User: A phenylalanine in a loop marks a binding site on nitrogen regulatory protein P-II from Nitrosotenuis. Here is the target: MKRVEAFFQFGKLESVVEAVENAGVGGLTVFYARGRGPAEREKIHTTRGTKLEEQFYNLIDCIVTIVEDDQVEKVIDAIKKNANSTSKGIITISDVNKIIKI

And here is the starting nanobody: QVQLVESGGGLVQAGDSLTLSCAASGRTFLLYAMGWFRQHPGKEREFVASIFIPLGSLYYADSVKGRFTISRDDVKNMVYLQMNSLKPEDTAVYYCAANTSGKPILSVSDATYWGQGTQVTVSS

Predicted complex (target, then binder):
């Protein structure tokens, strides 16, 4: 069993989640977070409120799922195709030694 | 796939209060924003109020500020519009709206999902 974690461009959650589910994943966890990556936050000057748009560039979408070893590549491909990567998203894969249902 | 169903519309007198409810169902964990629009007879839908869920930010049209309050119940997937001090010009079909596009709802083009609408009529 592998734990797949993805951190990607805010606003892509629906397309990524749908693609991952279509890859045969039974369940996943989603959440919003603030990220501070190596890329500098883009400044946007608009009449709609510059502060809120700057906060959009700070927000990231996150998913976590646990999959069988033979599903990992299919799940990675689903995430990559749909996250619309701007070079700042990451996917991490780690071993899961034990799963306990509660 | 998100479905929105409004309720709580009706006929009231000027100065009355009314609470609209919007129940969201389906894949509601994908929602970034929820809000309310209204449509006067023969007019386009106009923005009333919205919540940007990740930050809890609230937005109001100038015409309703101080009279209307938007709120959300995460557990029930409900959004409410408390309308106080109602005026005849508040008469409209009220629509619940939501999006999955990662931005606040401030205009019709920001919304992805719409309810069927609920009629609010405010008599003099």
């Amino acid at each position: 069993m592998k734990r797949v974690e993805a951190f990607f461009q805010f606003g892509k959650l629906e397309s990524v989640v749908e693609a991952v589910e279509n890859a045969g994943v039974g369940g996943l966890t989603v959440f919003y977070a603030r990220g501070r990556g190596p890329a500098e936050r883009e400044k946007i000057h608009t009449t709609r409120g510059t502060k809120l748009e700057e906060q959009f560039y700070n927000l990231i979408d996150c998913i976590v799922t646990i999959v069988e070893d033979d599903q990992v590549e299919k799940v990675i491909d689903a995430i990559k195709k749909n996250a619309n990567s701007t070079s700042k998203g990451i996917i991490t894969i780690s071993d899961v030694n034990k799963i306990i249902k509660i | 796939q998100v479905q929105l169903v409004e309720s709580g519309g009706g006929l009231v007198q000027a100065g009355d209060s009314l609470t609209l409810s919007c129940a969201a169902s389906g894949r509601t964990f994908l929602l970034y924003a929820m809000g309310w629009f209204r449509q006067h007879p023969g007019k386009e839908r106009e923005f009333v109020a919205s919540i940007f869920i990740p930050l809890g930010s609230l937005y109001y049209a100038d015409s309703v500020k101080g009279r209307f309050t938007i709120s959300r119940d995460d557990v029930k997937n409900m959004v409410y519009l408390q309308m106080n001090s109602l005026k005849p010009e508040d008469t409209a079909v009220y629509y619940c709206a939501a999006n999955t596009s990662g931005k606040p709802i401030l205009s019709v083009s920001d919304a992805t999902y719409w309810g069927q609408g609920t009629q609010v009529t405010v008599s003099s």

What surrounds that phenylalanine?

Model: The target's F10 shares its loop with G11 and K12. A helix follows, bearing L13, E14, V17, E18 and E21. Strands contribute V30, Y32, R34, L59 and D61, and another helical stretch holds L52, Q55 and F56. All structures and outcomes here are computational, coming from prediction and not from an assay. Numbering is sequential along each chain, without an antibody scheme. Replaced residues are always the nanobody's, and the partners they touch are the target's.

User: The first mutant has L30V, Y32F and D110N. In CDR1, L30 rests on L13, E14 and V17. The nanobody's Y32 lies against F10, G11, L13, D61 and the target's own Y32, hydrogen bonding to D61 and the backbone of G11 and L13. D110 has no lasting partner. What happens?

Model: Predicted binding is far weaker than for the starting design, and the nanobody cannot be placed reliably. Phenylalanine lacks tyrosine's hydroxyl, so lost hydrogen bonding is a plausible cause, though the replacements are not separated.

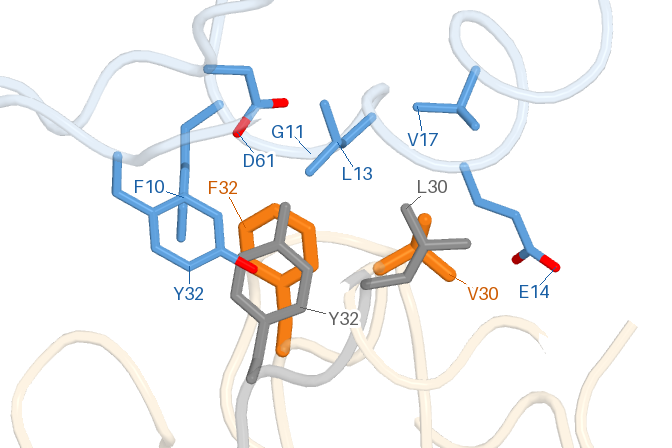
Y32F and L30V near the target's F10, L13, V17 and D61, with old side chains gray, new ones orange and target residues blue. Throughout, dashed lines are the polar contacts of just the one model drawn; the text counts only contacts that most of the models share.

User: What about R27Q, F29M and Y59R? R27 forms a salt bridge with E21, F29 covers the target's V17 and V30, and Y59 in CDR2 grazes L52.

Model: This mutant ranks lower, with an uncertain pose. Glutamine has no charge to pair with E21, which may contribute. The starting design remains the current lead.

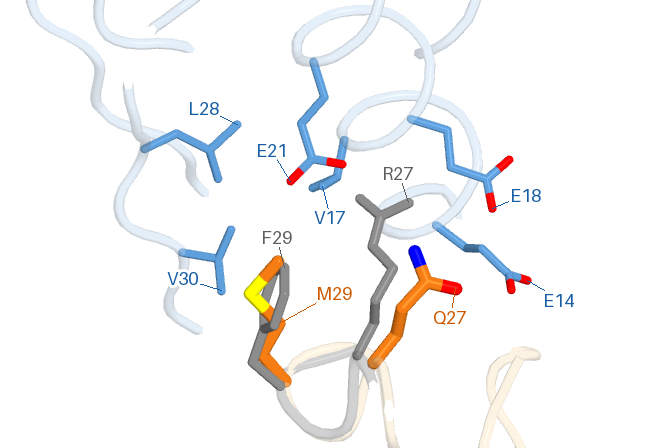
F29M and R27Q beside the target's V17, E18, E21 and V30.

User: And F29Y with L30V, where the old side chains both meet V17, with F29 also on the target's V30 and L30 on L13 and E14?

Model: The pair is predicted to boost binding and becomes the current lead. Y29 keeps V17, leaves the target's V30 and hydrogen bonds to E21, while valine keeps leucine's partners. R27 now also leans on E18, and the nanobody's Y32 bonds to the K12 backbone. CDR1 may sit more snugly along the helix. Evidently L30V need not disrupt the complex.

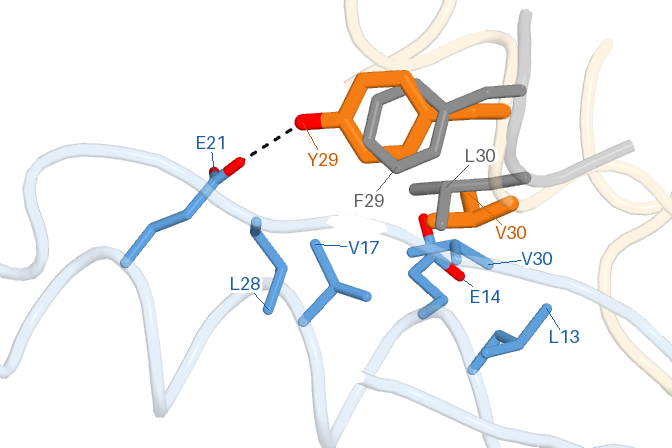
F29Y and L30V against the target's L13, E14, V17 and E21.

User: Next come L31A, Y32F and T100S. L31 makes a backbone hydrogen bond to the target's Y32, the nanobody's Y32 bonds to D61 and the G11 to L13 backbone, and T100 in CDR3 touches and hydrogen bonds to E14.

Model: They are predicted to be severely damaging, leaving no dependable arrangement. Alanine and serine could in principle keep their predecessors' hydrogen bonds, so suspicion again falls on the missing tyrosine hydroxyl.

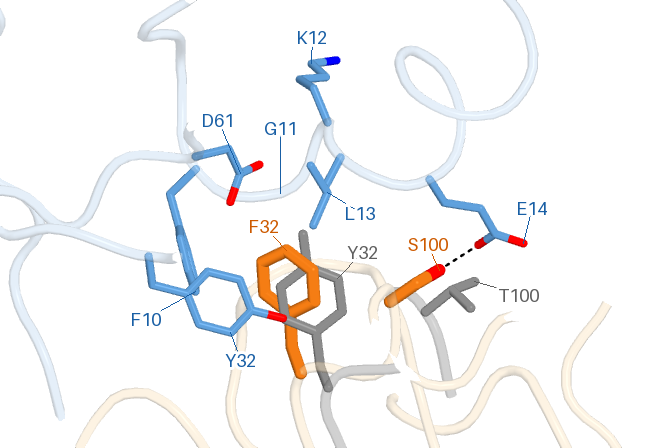
Y32F and T100S with the target's G11, K12, L13, E14 and D61.

User: How do R27F, Y32M and F52I fare? R27 meets E18 and E21, the nanobody's Y32 sits between F10, L13 and D61, and F52 in CDR2 contacts F10 and F56.

Model: The mutant ranks far lower, and its position is unresolved. A positive charge and both aromatic contacts with F10 go at once, and any of these losses could matter.

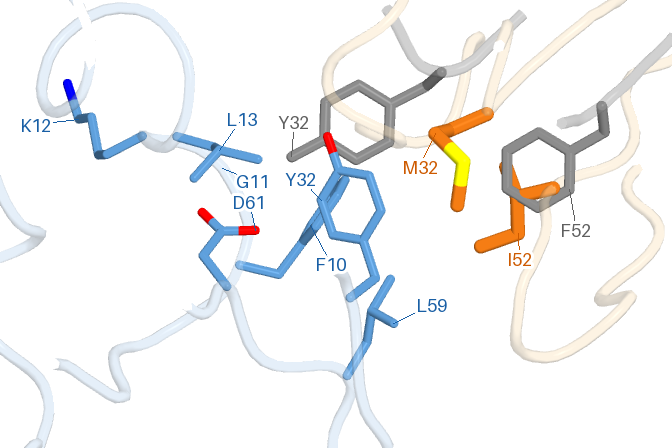
Y32M and F52I near the target's F10, L13, Y32 and D61.

User: Take V30L, S101G and P104V. The nanobody's V30 lies on L13, E14 and V17, S101 brushes G11, and P104 rests on L52 and F56.

Model: This set is computed to be unfavorable. Leucine keeps valine's partners and G101 still brushes G11, but V104 only skims I44. F52 trades F56 for L59, and the contacts of R27 with E18 and the nanobody's Y32 with K12 vanish. Those last contacts arrived alongside valine at 30, suggesting that the shorter side chain seats CDR1 better.

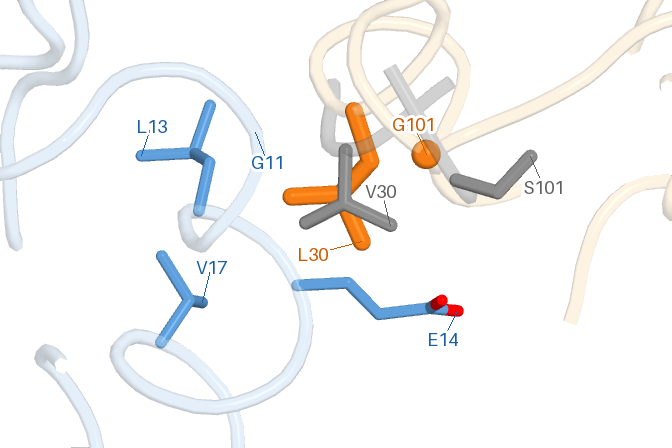
V30L and S101G by the target's G11, L13, E14 and V17.

User: What of R27N, V30I and P54I? R27 pairs with E21, the nanobody's V30 faces the L13 helix, and P54 nestles against the target's F10 and Y32.

Model: Predicted binding is much weaker, with no trustworthy pose. Asparagine cannot form the salt bridge, and isoleucine may fit poorly where the compact proline meets aromatic rings.

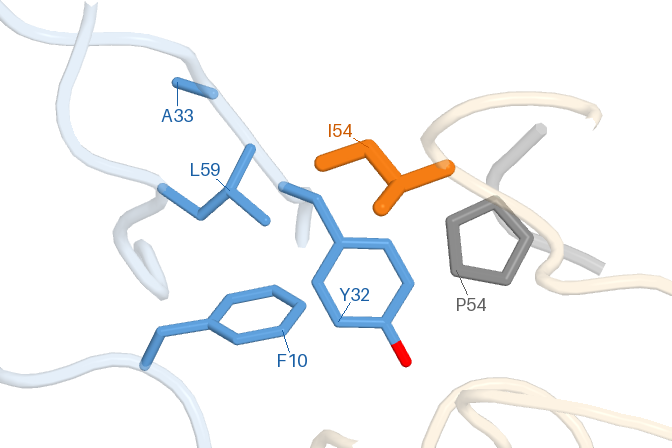
P54I beside the target's F10, Y32 and L59.

User: Consider Y29L, L31I and P104V. Y29 touches V17 and bonds to E21, L31 has its backbone bond to the target's Y32, and P104 contacts L52 and F56.

Model: This mutant ranks higher and takes over as the current lead. L29 settles on the target's V30, I31 only grazes the target's Y32, and V104 rests on F56. The hydrogen bonds from 29 and 31 are thus dispensable here. Better nonpolar fit may compensate, but the contacts do not clearly explain the gain.

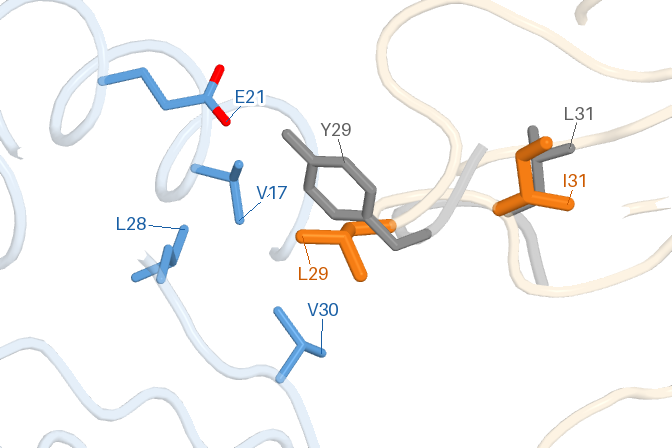
Y29L and L31I near the target's V17, E21, L28 and V30.

User: What do I31F and L55Y do? I31 is in slight contact with the target's Y32, and L55 in CDR2 lies on L59.

Model: They are predicted to diminish binding sharply, and the complex is no longer well defined. Both put rings in place of smaller aliphatic groups, so crowding is possible at either position.

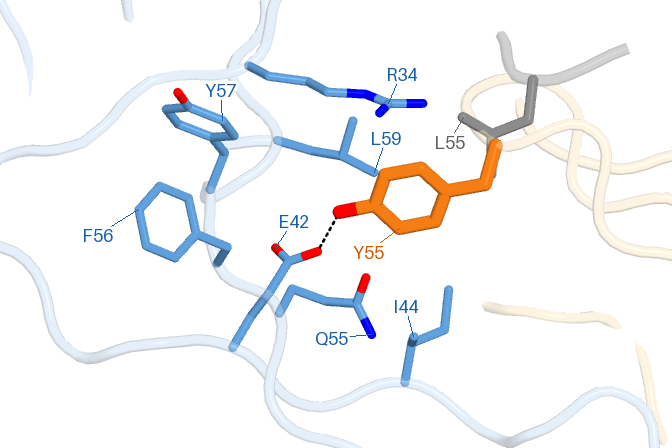
L55Y among the target's R34, Q55, F56 and L59.

User: And S57T with G102N? S57 has no consistent partner, while G102 in CDR3 lightly touches F10, G11 and F56.

Model: The pair ranks far below the current lead. T57 still has no partner, and N102 presses on F10 and G11. Added contact need not help: glycine may allow a close approach or a backbone shape that asparagine disturbs, although S57T could contribute.

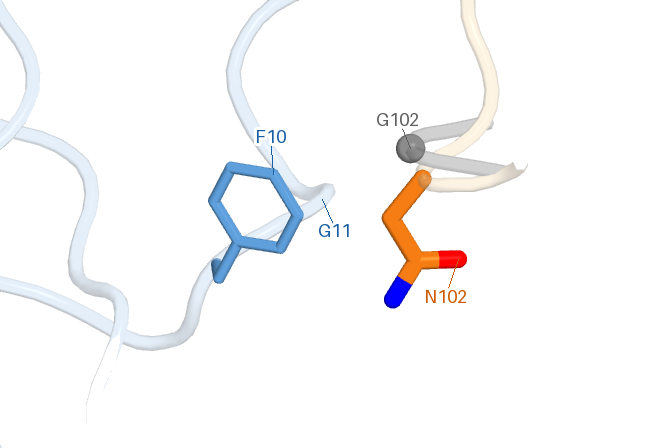
G102N next to the target's F10 and G11.

User: Then there are A33S in CDR1 and S107R and T112N in CDR3. None of the old residues touches the target consistently.

Model: Together they are predicted to be advantageous, and all are carried into the current lead. S33 and R107 remain out of steady contact, and N112 just reaches E14. These contacts do not explain the result; an effect on loop shape or overall charge is conceivable.

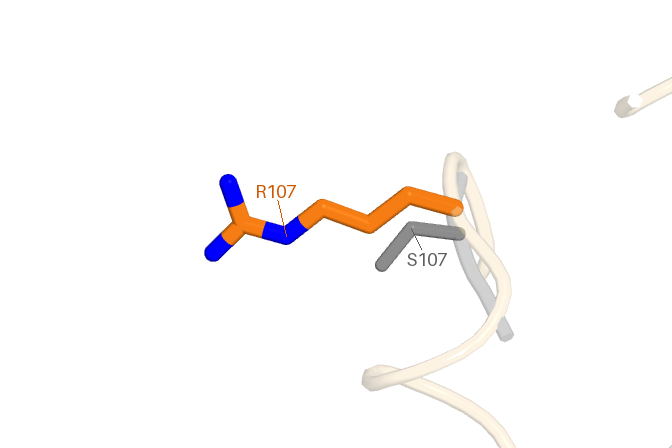
S107R, with no target residue close enough to be drawn.

User: How about Y32H, S101W and G102T? The nanobody's Y32 bonds to D61 and the G11 to L13 backbone, S101 skims G11, and G102 skims F10 and G11.

Model: The combination is computed to be highly unfavorable, with no convincing placement. Histidine can hydrogen bond but has less reach than tyrosine, and the larger CDR3 residues may crowd the target's F10 loop.

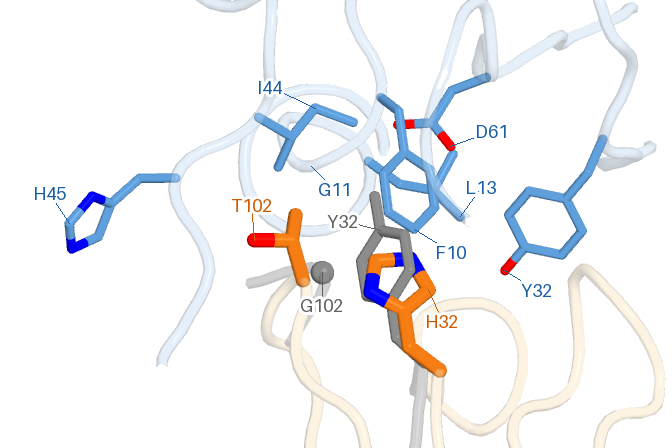
Y32H and G102T around the target's F10, G11, L13 and D61.

User: What follows from R27D, V104Q and Y113K? R27 lies along V17 and E18 and pairs with E21, V104 touches F56, and Y113 in CDR3 hydrogen bonds to E14.

Model: Predicted binding falls steeply, and the pose is in doubt. Aspartate would face the target's glutamates with a like charge, and glutamine is a polar substitute beside F56. Whatever attraction lysine offers E14 does not rescue the mutant.

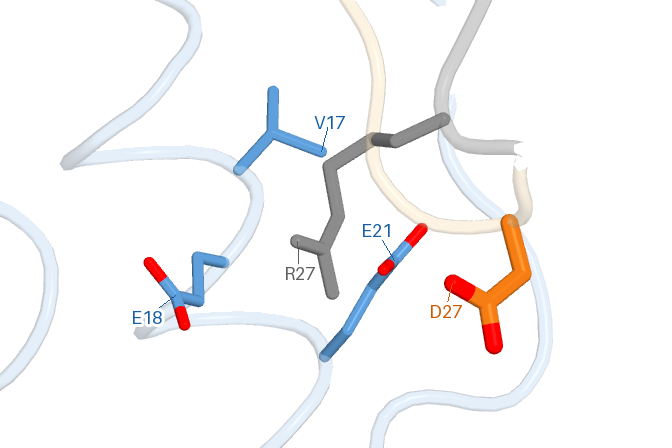
R27D laid onto the earlier design's pose, beside the target's V17, E18 and E21.

User: And R27F, P54G and S101G? R27 holds E21, P54 touches the target's F10 and Y32, and S101 brushes G11.

Model: This mutant ranks much lower and finds no settled position. Phenylalanine cannot replace the charge, and the glycines may loosen CDR2 and CDR3. Every mutant lacking R27 has an unreliable pose, though each carries other replacements.

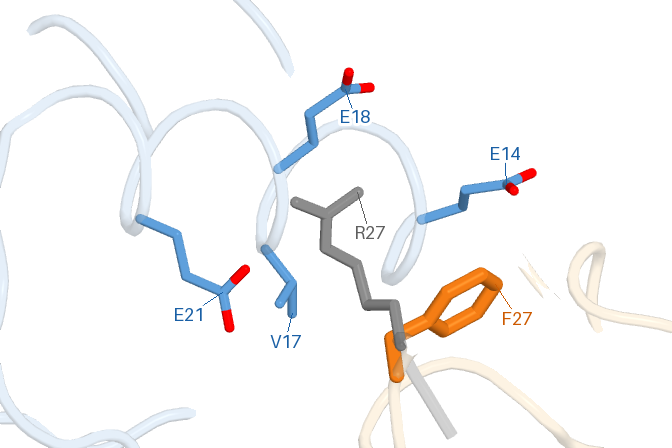
R27F laid onto the earlier design's pose, near the target's V17, E18 and E21.

User: Now I31Y, L55Y and T100K. I31 grazes the target's Y32, L55 contacts Q55, F56 and L59, and T100 bonds to E14.

Model: These are predicted to be very damaging, and the interface cannot be read with confidence. Rings at 31 and 55 again accompany a large loss. Lysine complements E14 in charge but may be too long for threonine's place.

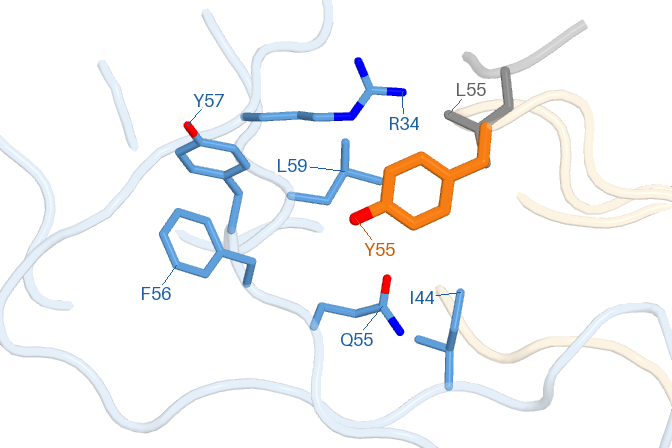
L55Y near the target's R34, I44, F56 and L59.

User: What about Y32G, L55M and L106E? The nanobody's Y32 fills the space by F10, L13 and D61, L55 rests on Q55, F56 and L59, and L106 brushes L52.

Model: Predicted binding is far weaker, without a credible pose. Glycine removes both ring and hydroxyl, probably the main cost, while glutamate puts a charge near the nonpolar L52.

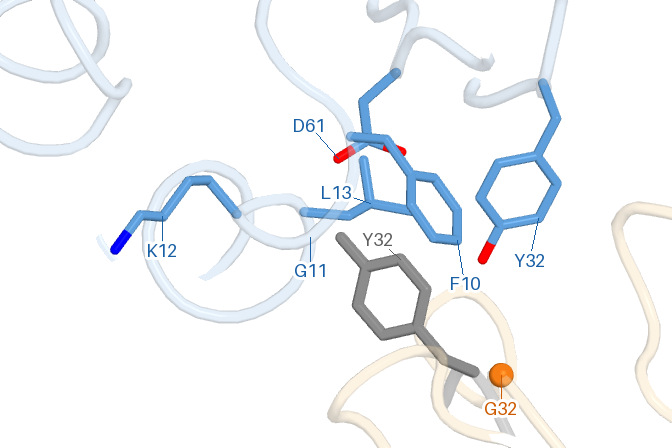
Y32G with the target's F10, G11, K12, L13, Y32 and D61.

User: How does L29F with L55E compare? L29 touches the target's V30, and L55 lies on Q55, F56 and L59.

Model: It ranks below the current lead. F29 covers the target's V17 and V30, and E55 keeps F56 and forms a salt bridge with R34. However, E55 leaves Q55 and L59, and the nanobody's Y59 loses a hydrogen bond to Q55. The new charge pair may not repay the lost packing, though L29F could share the blame.

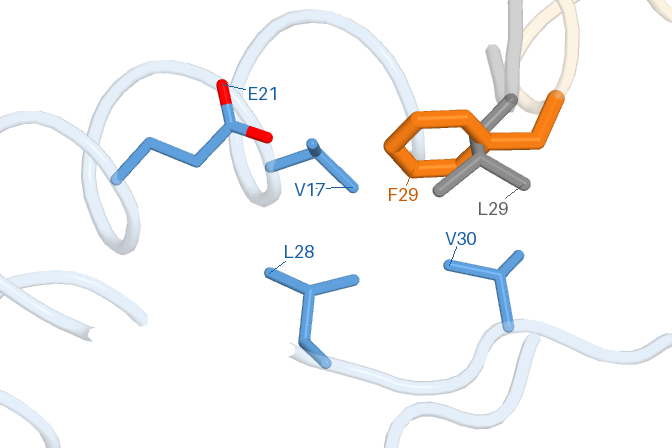
L29F by the target's V17, E21, L28 and V30.

User: And L55Y, Y59K and Y113N? L55 meets Q55, F56 and L59, the nanobody's Y59 rests on L52 and bonds to Q55, and Y113 bonds to E14.

Model: They are predicted to diminish binding. Y55 retains only L59, which P54 now also touches, while K59 and N113 have no regular partners. These lost contacts plausibly explain the decline. Since a pose survives with Y55, the earlier, larger losses may owe more to the replacements that accompanied it, including the rings at 31.

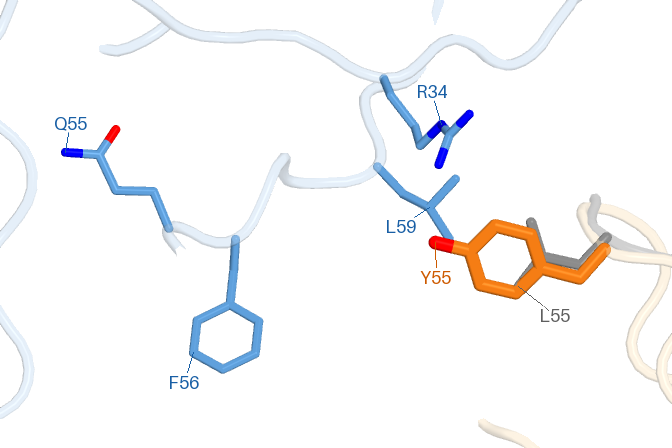
L55Y facing the target's R34, Q55, F56 and L59.

User: What do V30K and T100N do? The nanobody's V30 sits on L13, E14 and V17, and T100 touches and bonds to E14.

Model: The pair is computed to be strongly unfavorable, and the placement becomes uncertain. Lysine brings a long, charged side chain to a largely nonpolar spot, and asparagine may not reproduce threonine's geometry at E14.

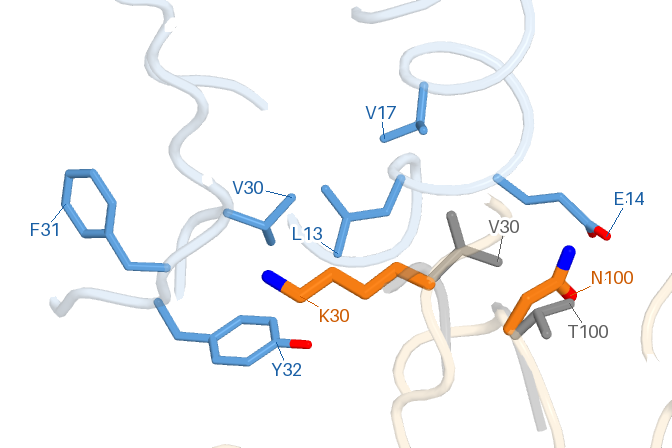
V30K and T100N laid onto the earlier design's pose, near the target's L13, E14 and V17.

User: Which design ranks highest overall?

Model: The one carrying F29L, L30V, L31I, A33S, P104V, S107R and T112N relative to the start. It ranks far above the starting nanobody, and its predicted interface is confident. Its sequence is: QVQLVESGGGLVQAGDSLTLSCAASGRTLVIYSMGWFRQHPGKEREFVASIFIPLGSLYYADSVKGRFTISRDDVKNMVYLQMNSLKPEDTAVYYCAANTSGKVILRVSDANYWGQGTQVTVSS

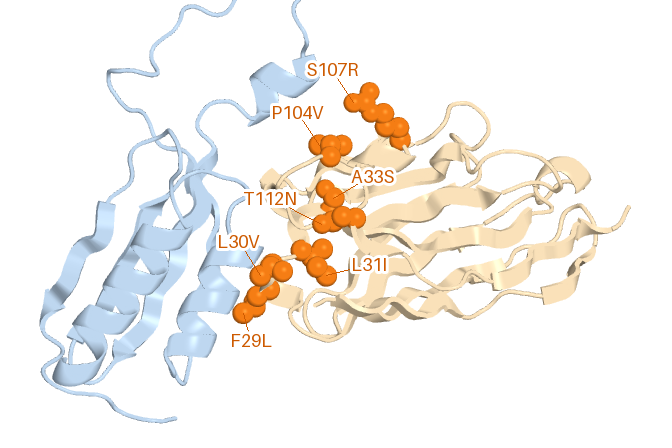
The whole final complex, with the target pale blue, the nanobody pale orange and side chains that differ from the start as orange spheres.

User: So what does this target want from a binder?

Model: The predictions favor tyrosine at nanobody position 32, with its ring against F10 and L13 and hydrogen bonds to D61 and the G11 to L13 backbone. They also favor arginine at 27 opposite E21, valine at 30 on L13 and V17, and leucine at 29 on the target's V30.

In CDR2, the nanobody's F52, P54 and L55 provide nonpolar cover for the target's F10, Y32, F56 and L59, while its Y59 bonds to Q55. In CDR3, the hydroxyl-bearing T100 and Y113 engage E14, and V104 meets F56. Replacements always come in groups, so each preference is an inference.

The predictions argue against losing the tyrosine at 32 or the arginine at 27, placing rings at 31, putting charge at 30 or 55, and enlarging the nanobody's G102 beside the target's F10 loop.